**Reading a nanobody interface one mutation at a time**

One arginine on the surface of this target is touched by four different residues of the nanobody bound to it. One pairs with its charge, one forms a hydrogen bond with it, and two greasy side chains lie against it. The target is S-(hydroxymethyl)glutathione synthase from Pseudoroseomonas cervicalis, and the chain used here may be only one domain of the protein.

Target sequence: MLTGGCHCGAIRYRAEGRPSHPTLCHCTDCRRSSGAPVVAWFTVATKGFHLLRGAMRYYESSPGVQRGFCDACGCSLSWGQRDGAEIDIATASLDAPEAVPPQDHTWFGSRLPWMQPGDALPRHARERGKGLAE

Starting nanobody: QVKLQESGGGLVQPGESLTLSCAVSVRINDDYFFGWYRQAPGKQREMVASINGDDIMYYLDSVKGRFTVSRDNTKNTVKLQMNSLKPEDTAIYYCNALLILGITSEEYWGQGTQVTVSS

Predicted starting complex, target first:
């Protein structure tokens, strides 16, 4: 069981179940949404994500895709399909983010050229699975 | 240390009602999140209802409209009203509390109470 929240404390959550697909996402939408060159995510089942305090505001970044954030402090917290069975949570919003290290890079083809990771993690040009060349 | 004690479980016929109660050993306030979980044999524990410090409630889809969670901070109790019970509701029901301590939290579990709905 993992806990976390936004920068100001207005939103607190628990994430239950096994976290899956921890990744560093380089995609343009994640960069624009966060103002950061890369965002770490992990996935849990939606039924395992519960708000302990507050409520997220949602932005529909593409049809059927919503990004959850704190409307008091602007902290980006979640990504997912509306009504989806899974939800992605910003790893850096965890109280102990070291518990869920990324296991790969996704959308590496969109990486900013000055972002050169020093790790040996797998690098997917797009989403995980059948990429062209990595 | 916070202690949780469930009561109100038992054996009932389909369509009947039960009220589960969770007694909390300390004074409760808006820093507490409470959840009711259940676990049937061979299944994973699942949250069926919760109530946070802002009185925002969650219900699992299969119990929505039949179950109602509530809290009474003056009596240090959390309740789960279970109406129109079905055989699939048979499980051990657990009270869960999570105390928010700024950027950390402390979790507490009750021992559970059995609910059995005849098939």
């Amino acid at each position: 069981m993992l806990t976390g929240g936004c920068h100001c404390g207005a939103i607190r959550y628990r994430a239950e179940g096994r976290p899956s697909h921890p990744t560093l996402c380089h995609c343009t939408d994640c960069r624009r949404s966060s103002g950061a060159p890369v965002v770490a995510w992990f996935t849990v089942a939606t039924k395992g994500f519960h708000l302990l305090r507050g409520a997220m505001r949602y932005y529909e970044s593409s049809p059927g895709v919503q990004r959850g954030f704190c409307d008091a402090c602007g902290c980006s917290l979640s990504w997912g399909q509306r009504d989806g069975a899974e939800i992605d949570i910003a790893t850096a919003s965890l109280d102990a983010p070291e518990a869920v290290p990324p296991q790969d890079h996704t959308w590496f083809g969109s990486r900013l050229p000055w972002m050169q990771p020093g790790d040996a993690l797998p690098r997917h040009a797009r989403e995980r699975g059948k990429g062209l060349a990595e | 240390q916070v202690k949780l004690q469930e009561s109100g479980g038992g054996l009932v016929q389909p369509g009947e009602s039960l009220t589960l109660s969770c007694a909390v050993s300390v004074r409760i306030n808006d820093d507490y999140f409470f959840g009711w979980y259940r676990q049937a044999p061979g299944k994973q524990r699942e949250m069926v209802a919760s109530i946070n410090g802002d009185d925002i409630m969650y219900y699992l889809d299969s119990v929505k409209g039949r179950f109602t969670v509530s809290r009474d901070n003056t009596k240090n109790t959390v309740k789960l009203q279970m109406n129109s019970l079905k055989p699939e509701d048979t499980a051990i029901y657990y009270c869960n509390a999570l105390l928010i301590l700024g950027i950390t939290s402390e979790e507490y579990w009750g021992q559970g109470t059995q609910v059995t709905v005849s098939s």

Residues are numbered sequentially along each chain shown, so nanobody positions do not follow an antibody numbering scheme. Every structure here is a computer prediction, and each outcome is a score computed at the modelled interface, not a measurement.

The arginine is target Arg14, on a strand. In the starting model, nanobody Glu107 forms a salt bridge with it, Asn96 hydrogen-bonds to it, and Phe33 and Leu98 pack against it. Glu107, Asn96 and Leu98 belong to the third binding loop, and Phe33 to the first. Around this center, Ile100 of the third loop packs on target Arg12, Leu52 and Arg53, while Asp31 of the first loop forms a salt bridge with Arg53. Tyr58 of the second loop and Met47 of the framework pack on target His50, and framework Tyr37 hydrogen-bonds to target Glu16. Each mutant below is built on the running best, which at first is the starting nanobody.

The first mutant carries two mutations, Phe33 to Leu and Leu98 to Ile. Phe33 packs on target Arg14, His50, Leu51 and Leu52, and Leu98 on Met1, Arg14 and Leu52. The mutant scores far below the running best, which stays as it was, and the model no longer places either new side chain reliably. Losing the broad aromatic ring at 33 may leave a gap, but the pair cannot show which mutation is responsible.

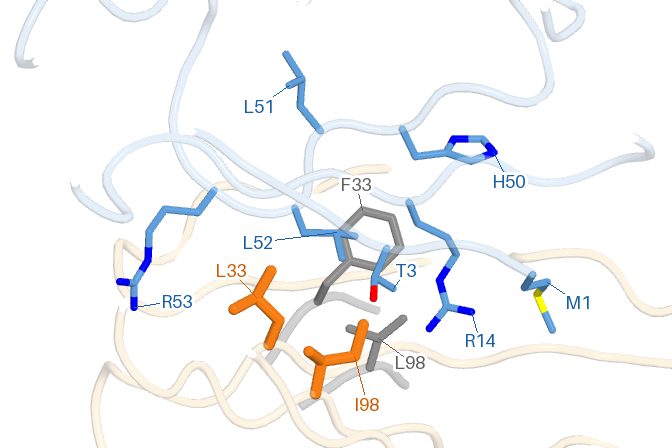
Phe33 to Leu and Leu98 to Ile, with the old side chains in gray, the new ones in orange and target residues, including Arg14, His50 and Leu52, in blue. In every panel, a dashed line is a polar contact in that particular model; the discussion ignores those that don't recur across predictions.

Next comes Leu98 to Val alone, a slightly shorter greasy side chain in place of one that touches Met1, Arg14 and Leu52. The mutant scores level with the running best and is not carried forward. Val98 keeps its packing on Leu52 but loses Met1 and Arg14, so those two contacts may add little to the prediction.

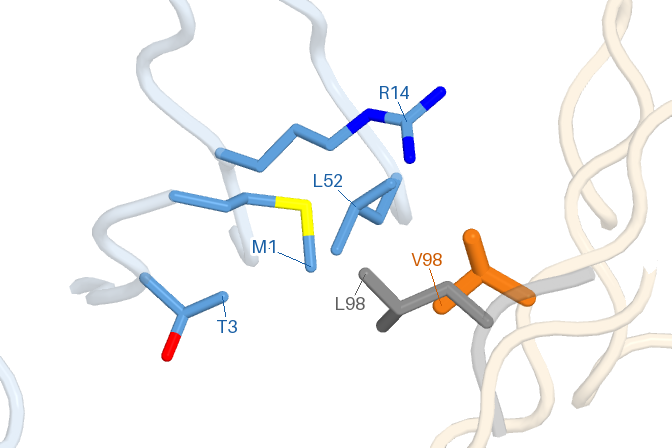
Leu98 to Val, drawn with target Met1, Thr3, Arg14 and Leu52.

Another mutant joins Tyr58 to Ile with Leu98 to Thr. Tyr58 packs its ring on target His50, and Leu98 makes the contacts already described. The modelled interface deteriorates badly, neither new residue settles into a dependable position, and the running best is kept. Ile58 has no aromatic ring to lay against the histidine, which may matter, though Thr98 could equally be at fault.

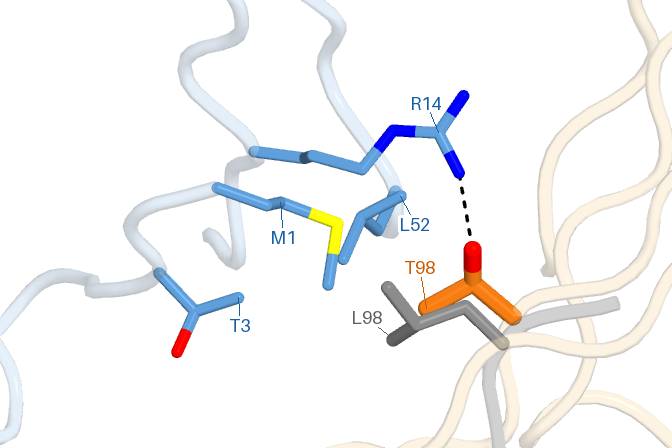
Leu98 to Thr, drawn with target Met1, Thr3, Arg14 and Leu52.

Leu98 to Arg puts a long, positively charged side chain where a greasy one touches Met1, Arg14 and Leu52. This mutant falls far below the running best and is dropped, with no trustworthy placement for the new arginine. Repulsion between two positive charges, Arg98 and target Arg14, is a likely cause.

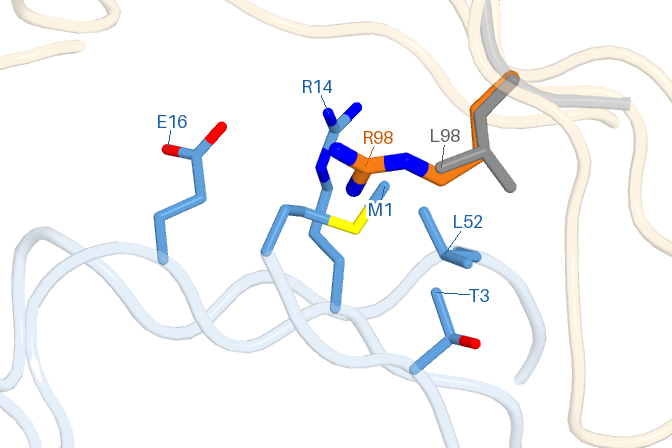
Leu98 to Arg, laid onto the earlier design's pose, with target Met1, Thr3, Arg14, Glu16 and Leu52.

The following mutant pairs Asn52 to Asp in the second loop with Thr104 to Val in the third. Both old residues make only light contact, Asn52 with target Leu51, Leu52 and Arg53, and Thr104 with Arg12 and Asp95. The score drops far below the running best, which stands, and neither replacement is positioned with confidence. The contacts do not explain so large a loss, nor do they say which mutation brings it about.

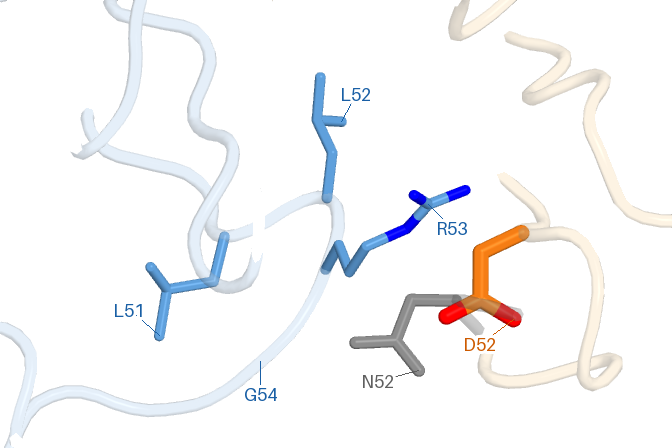
Asn52 to Asp, drawn with target Leu51, Leu52, Arg53 and Gly54.

Asn52 to Phe is then combined with Leu98 to Ile. Asn52 only grazes Leu51, Leu52 and Arg53, whereas Leu98 packs on Met1, Arg14 and Leu52. The mutant scores about level with the running best and is not adopted. Phe52 now packs on Arg53, Ile98 holds on to Leu52, and nanobody Met57 gains contacts with Leu51 and Arg53. Against this, Asp31 loses its salt bridge with Arg53, Phe33 its packing on Arg14, and Glu107 its packing on Met1. The gains and losses may roughly cancel.

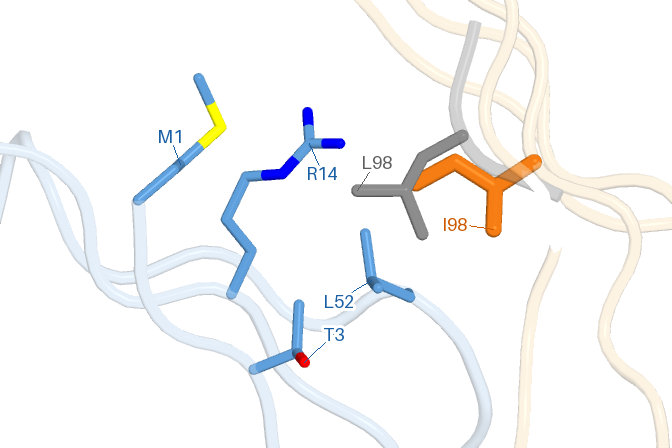
Leu98 to Ile, drawn with target Met1, Thr3, Arg14 and Leu52.

Asn52 to Phe is also tried alone, with Leu98 left in place, so a large ring again replaces a side chain in light contact with Leu51, Leu52 and Arg53. This time the modelled interface deteriorates severely, the ring finds no reliable position, and the running best is unchanged. The same ring is tolerated beside Ile98, so its effect seems to depend on its surroundings; the contacts do not show how.

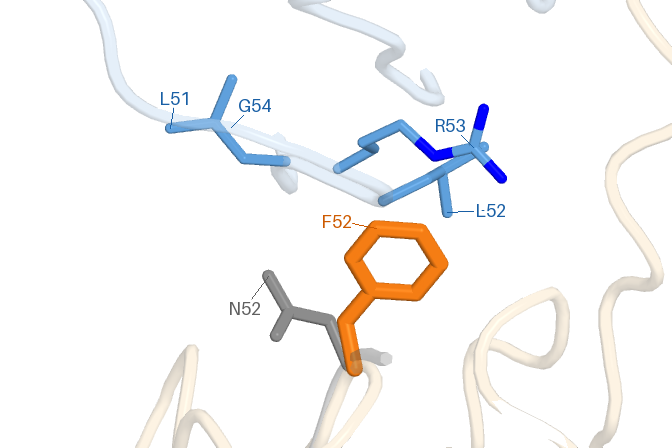
Asn52 to Phe, laid onto the earlier design's pose, with target Leu51, Leu52, Arg53 and Gly54.

Ser105 to Gly removes a small polar side chain from the third loop, one that lightly touches target Thr3, Arg12 and Leu52. The mutant scores far below the running best and is set aside, its loop no longer modelled with confidence at this point. Glycine is more flexible than serine, which may leave the loop less well held.

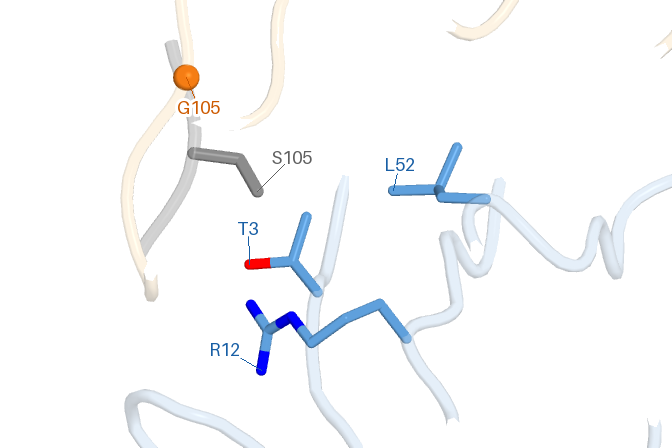
Ser105 to Gly, drawn with target Thr3, Arg12 and Leu52.

Leu98 to Tyr comes together with Thr104 to Ser. Leu98 packs on Met1, Arg14 and Leu52, and Thr104 lightly touches Arg12 and Asp95. The result is far below the running best, which remains, and neither new side chain has a credible placement. The larger tyrosine may fit poorly where leucine sat, but the pair does not isolate it.

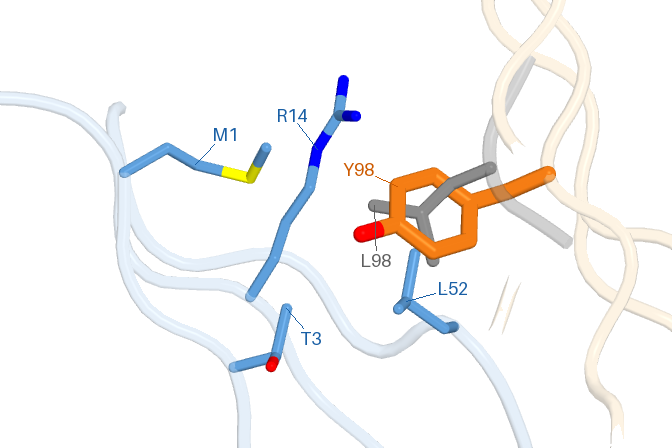
Leu98 to Tyr, drawn with target Met1, Thr3, Arg14 and Leu52.

Asp54 to Glu lengthens an acidic side chain in the second loop by one carbon; Asp54 itself makes only slight contact with target Gly54. The modelled interface improves, and Glu54 is carried forward in the new running best. Its side chain now hydrogen-bonds to the backbone of Gly54, probably because the extra length lets it reach.

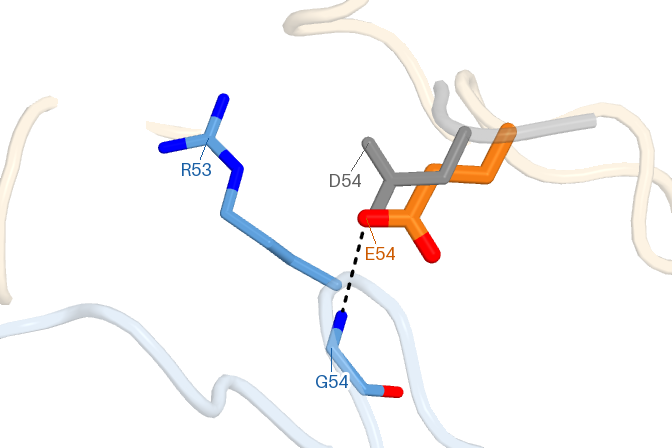
Asp54 to Glu, drawn with target Arg53 and Gly54.

On this background, Ile103 to Tyr is combined with Thr104 to Ser. The backbone of Ile103 hydrogen-bonds to target Arg12, and Thr104 lightly touches Arg12 and Asp95. The mutant scores above the running best and replaces it, so both mutations are kept. The side chain of Tyr103 hydrogen-bonds to the backbone of target His7, Ser104 keeps the same light contacts, and neighboring Ser105 now packs on Thr3. Tyrosine offers a polar group that isoleucine lacks, a plausible source of the gain, although Ser104 cannot be ruled out as a contributor.

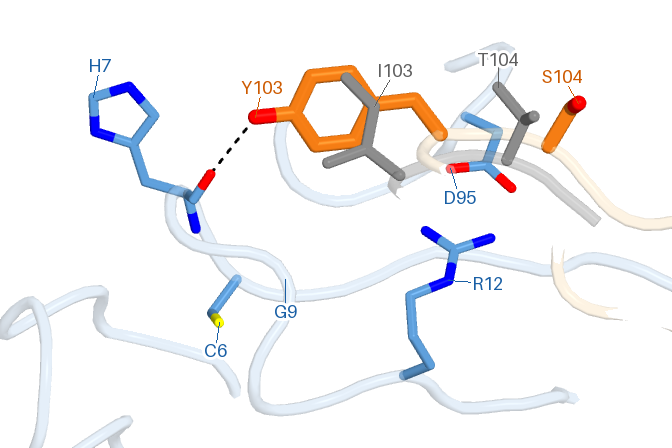
Ile103 to Tyr and Thr104 to Ser, drawn with target Cys6, His7, Gly9, Arg12 and Asp95.

Ile100 to Arg is tested with Glu107 to Asp. Ile100 packs on target Arg12, Leu52 and Arg53, while Glu107 packs on Met1 and forms the salt bridge with Arg14, despite lying near the like-charged Glu16. The score falls far below the running best, which stays, and neither new side chain is confidently placed. A charged group is a poor substitute for greasy packing on Leu52, though the shorter Asp107 may also contribute.

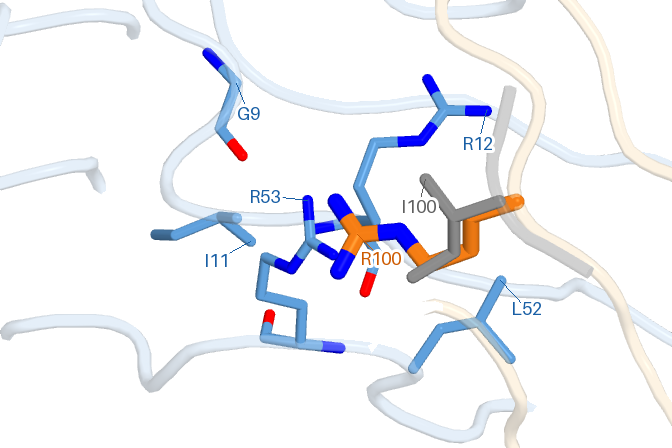
Ile100 to Arg, laid onto the earlier design's pose, with target Gly9, Ile11, Arg12, Leu52 and Arg53.

Leu98 to Tyr now appears by itself, replacing a leucine that in the current model packs on Met1, Thr3 and Arg14. The mutant scores far below the running best and is rejected, even though Tyr98 hydrogen-bonds to Arg14 and packs on both Arg14 and Leu52. Elsewhere, Phe33 trades Arg14 for Leu51, Tyr37 no longer packs on Glu16, and Asn52 exchanges its packing on Leu52 for a hydrogen bond to the backbone of Gly54. The contacts at position 98 do not explain the loss; the shifts around it may.

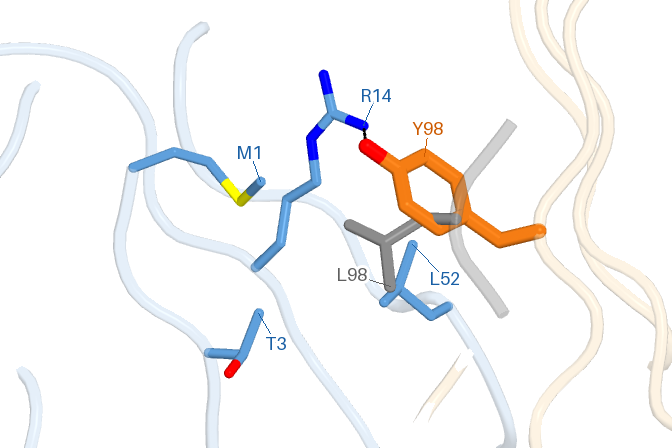
Leu98 to Tyr, drawn with target Met1, Thr3, Arg14 and Leu52.

Ile100 to Glu places a negative charge where isoleucine packs on Arg12, Leu52 and Arg53. The modelled interface deteriorates sharply, Glu100 has no dependable position, and the running best holds. Opposite charge to the two arginines is evidently not enough here, perhaps because greasy packing on Leu52 is lost.

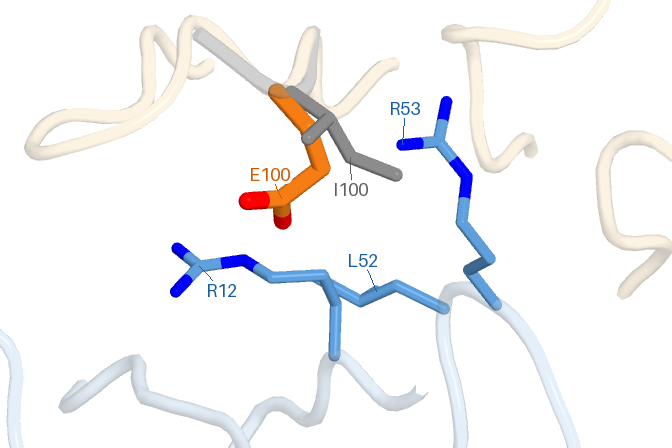
Ile100 to Glu, laid onto the earlier design's pose, with target Arg12, Leu52 and Arg53.

Asp31 to Ser and Ile100 to Met are made together. Asp31 forms the salt bridge with Arg53, and Ile100 packs on Arg12, Leu52 and Arg53. The mutant ranks far below the running best, which is retained, and both new residues are poorly defined in the model. Serine carries no charge to pair with Arg53, a possible reason, but the change at 100 is not separated from it.

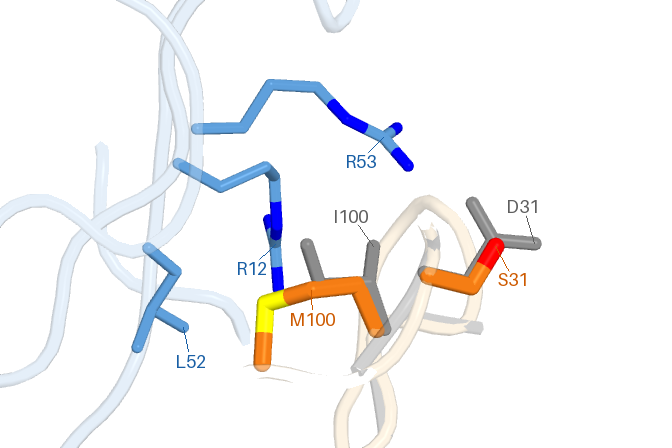
Asp31 to Ser and Ile100 to Met, laid onto the earlier design's pose, with target Arg12, Leu52 and Arg53.

Tyr32 to Phe is joined with Leu98 to Thr. Tyr32, in the first loop, has no steady contact with the target, and Leu98 packs on Met1, Thr3 and Arg14. The modelled interface improves, and both mutations enter the running best. Thr98 hydrogen-bonds to Arg14 and packs on Leu52, while Phe32 still has no steady contact. A small side chain that is partly polar and partly greasy may suit this spot, though any indirect help from Phe32 remains unresolved.

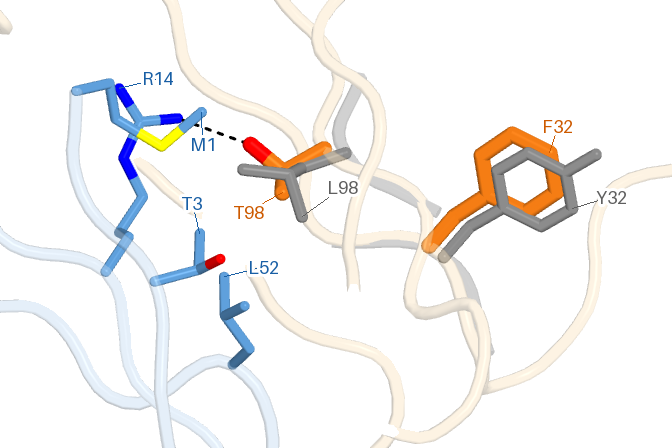
Leu98 to Thr and Tyr32 to Phe, drawn with target Met1, Thr3, Arg14 and Leu52.

This mutant is the overall best. It differs from the starting nanobody by Tyr32 to Phe, Asp54 to Glu, Leu98 to Thr, Ile103 to Tyr and Thr104 to Ser, and its predicted interface scores far above the original.

Final nanobody: QVKLQESGGGLVQPGESLTLSCAVSVRINDDFFFGWYRQAPGKQREMVASINGEDIMYYLDSVKGRFTVSRDNTKNTVKLQMNSLKPEDTAIYYCNATLILGYSSEEYWGQGTQVTVSS

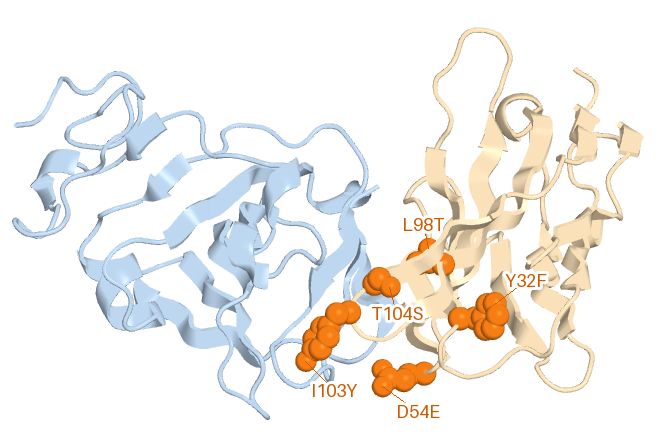
The whole final complex, with the target in pale blue, the nanobody in pale orange and the side chains that differ from the start as orange spheres.

What this target wants, as far as the predictions go, is a binder that answers its arginines with acids and polar groups while keeping greasy contact with Leu52. For Arg14, the final model uses Glu107, Asn96, Thr98 and Tyr37; for Arg53, it uses Asp31. The predictions favor keeping the acids at 31 and 107, although each was changed only alongside Ile100. Position 100 favors a greasy side chain, and isoleucine is the safest choice: glutamate fails alone, while arginine and methionine fail in company. Position 98 accepts valine without loss and favors threonine in the final setting, but arginine and tyrosine are best avoided. Threonine also appears in a failed pair with Ile58, so its benefit may depend on its partners. Aromatic rings at 33 and 58 are worth keeping near His50, with the caution that neither was tested alone. At the edges, the predictions favor glutamate at 54, reaching the backbone of Gly54, and tyrosine at 103, reaching that of His7, the latter tested only with Ser104. Ser105 should not become glycine, and phenylalanine at 52 is a risk without a compensating change.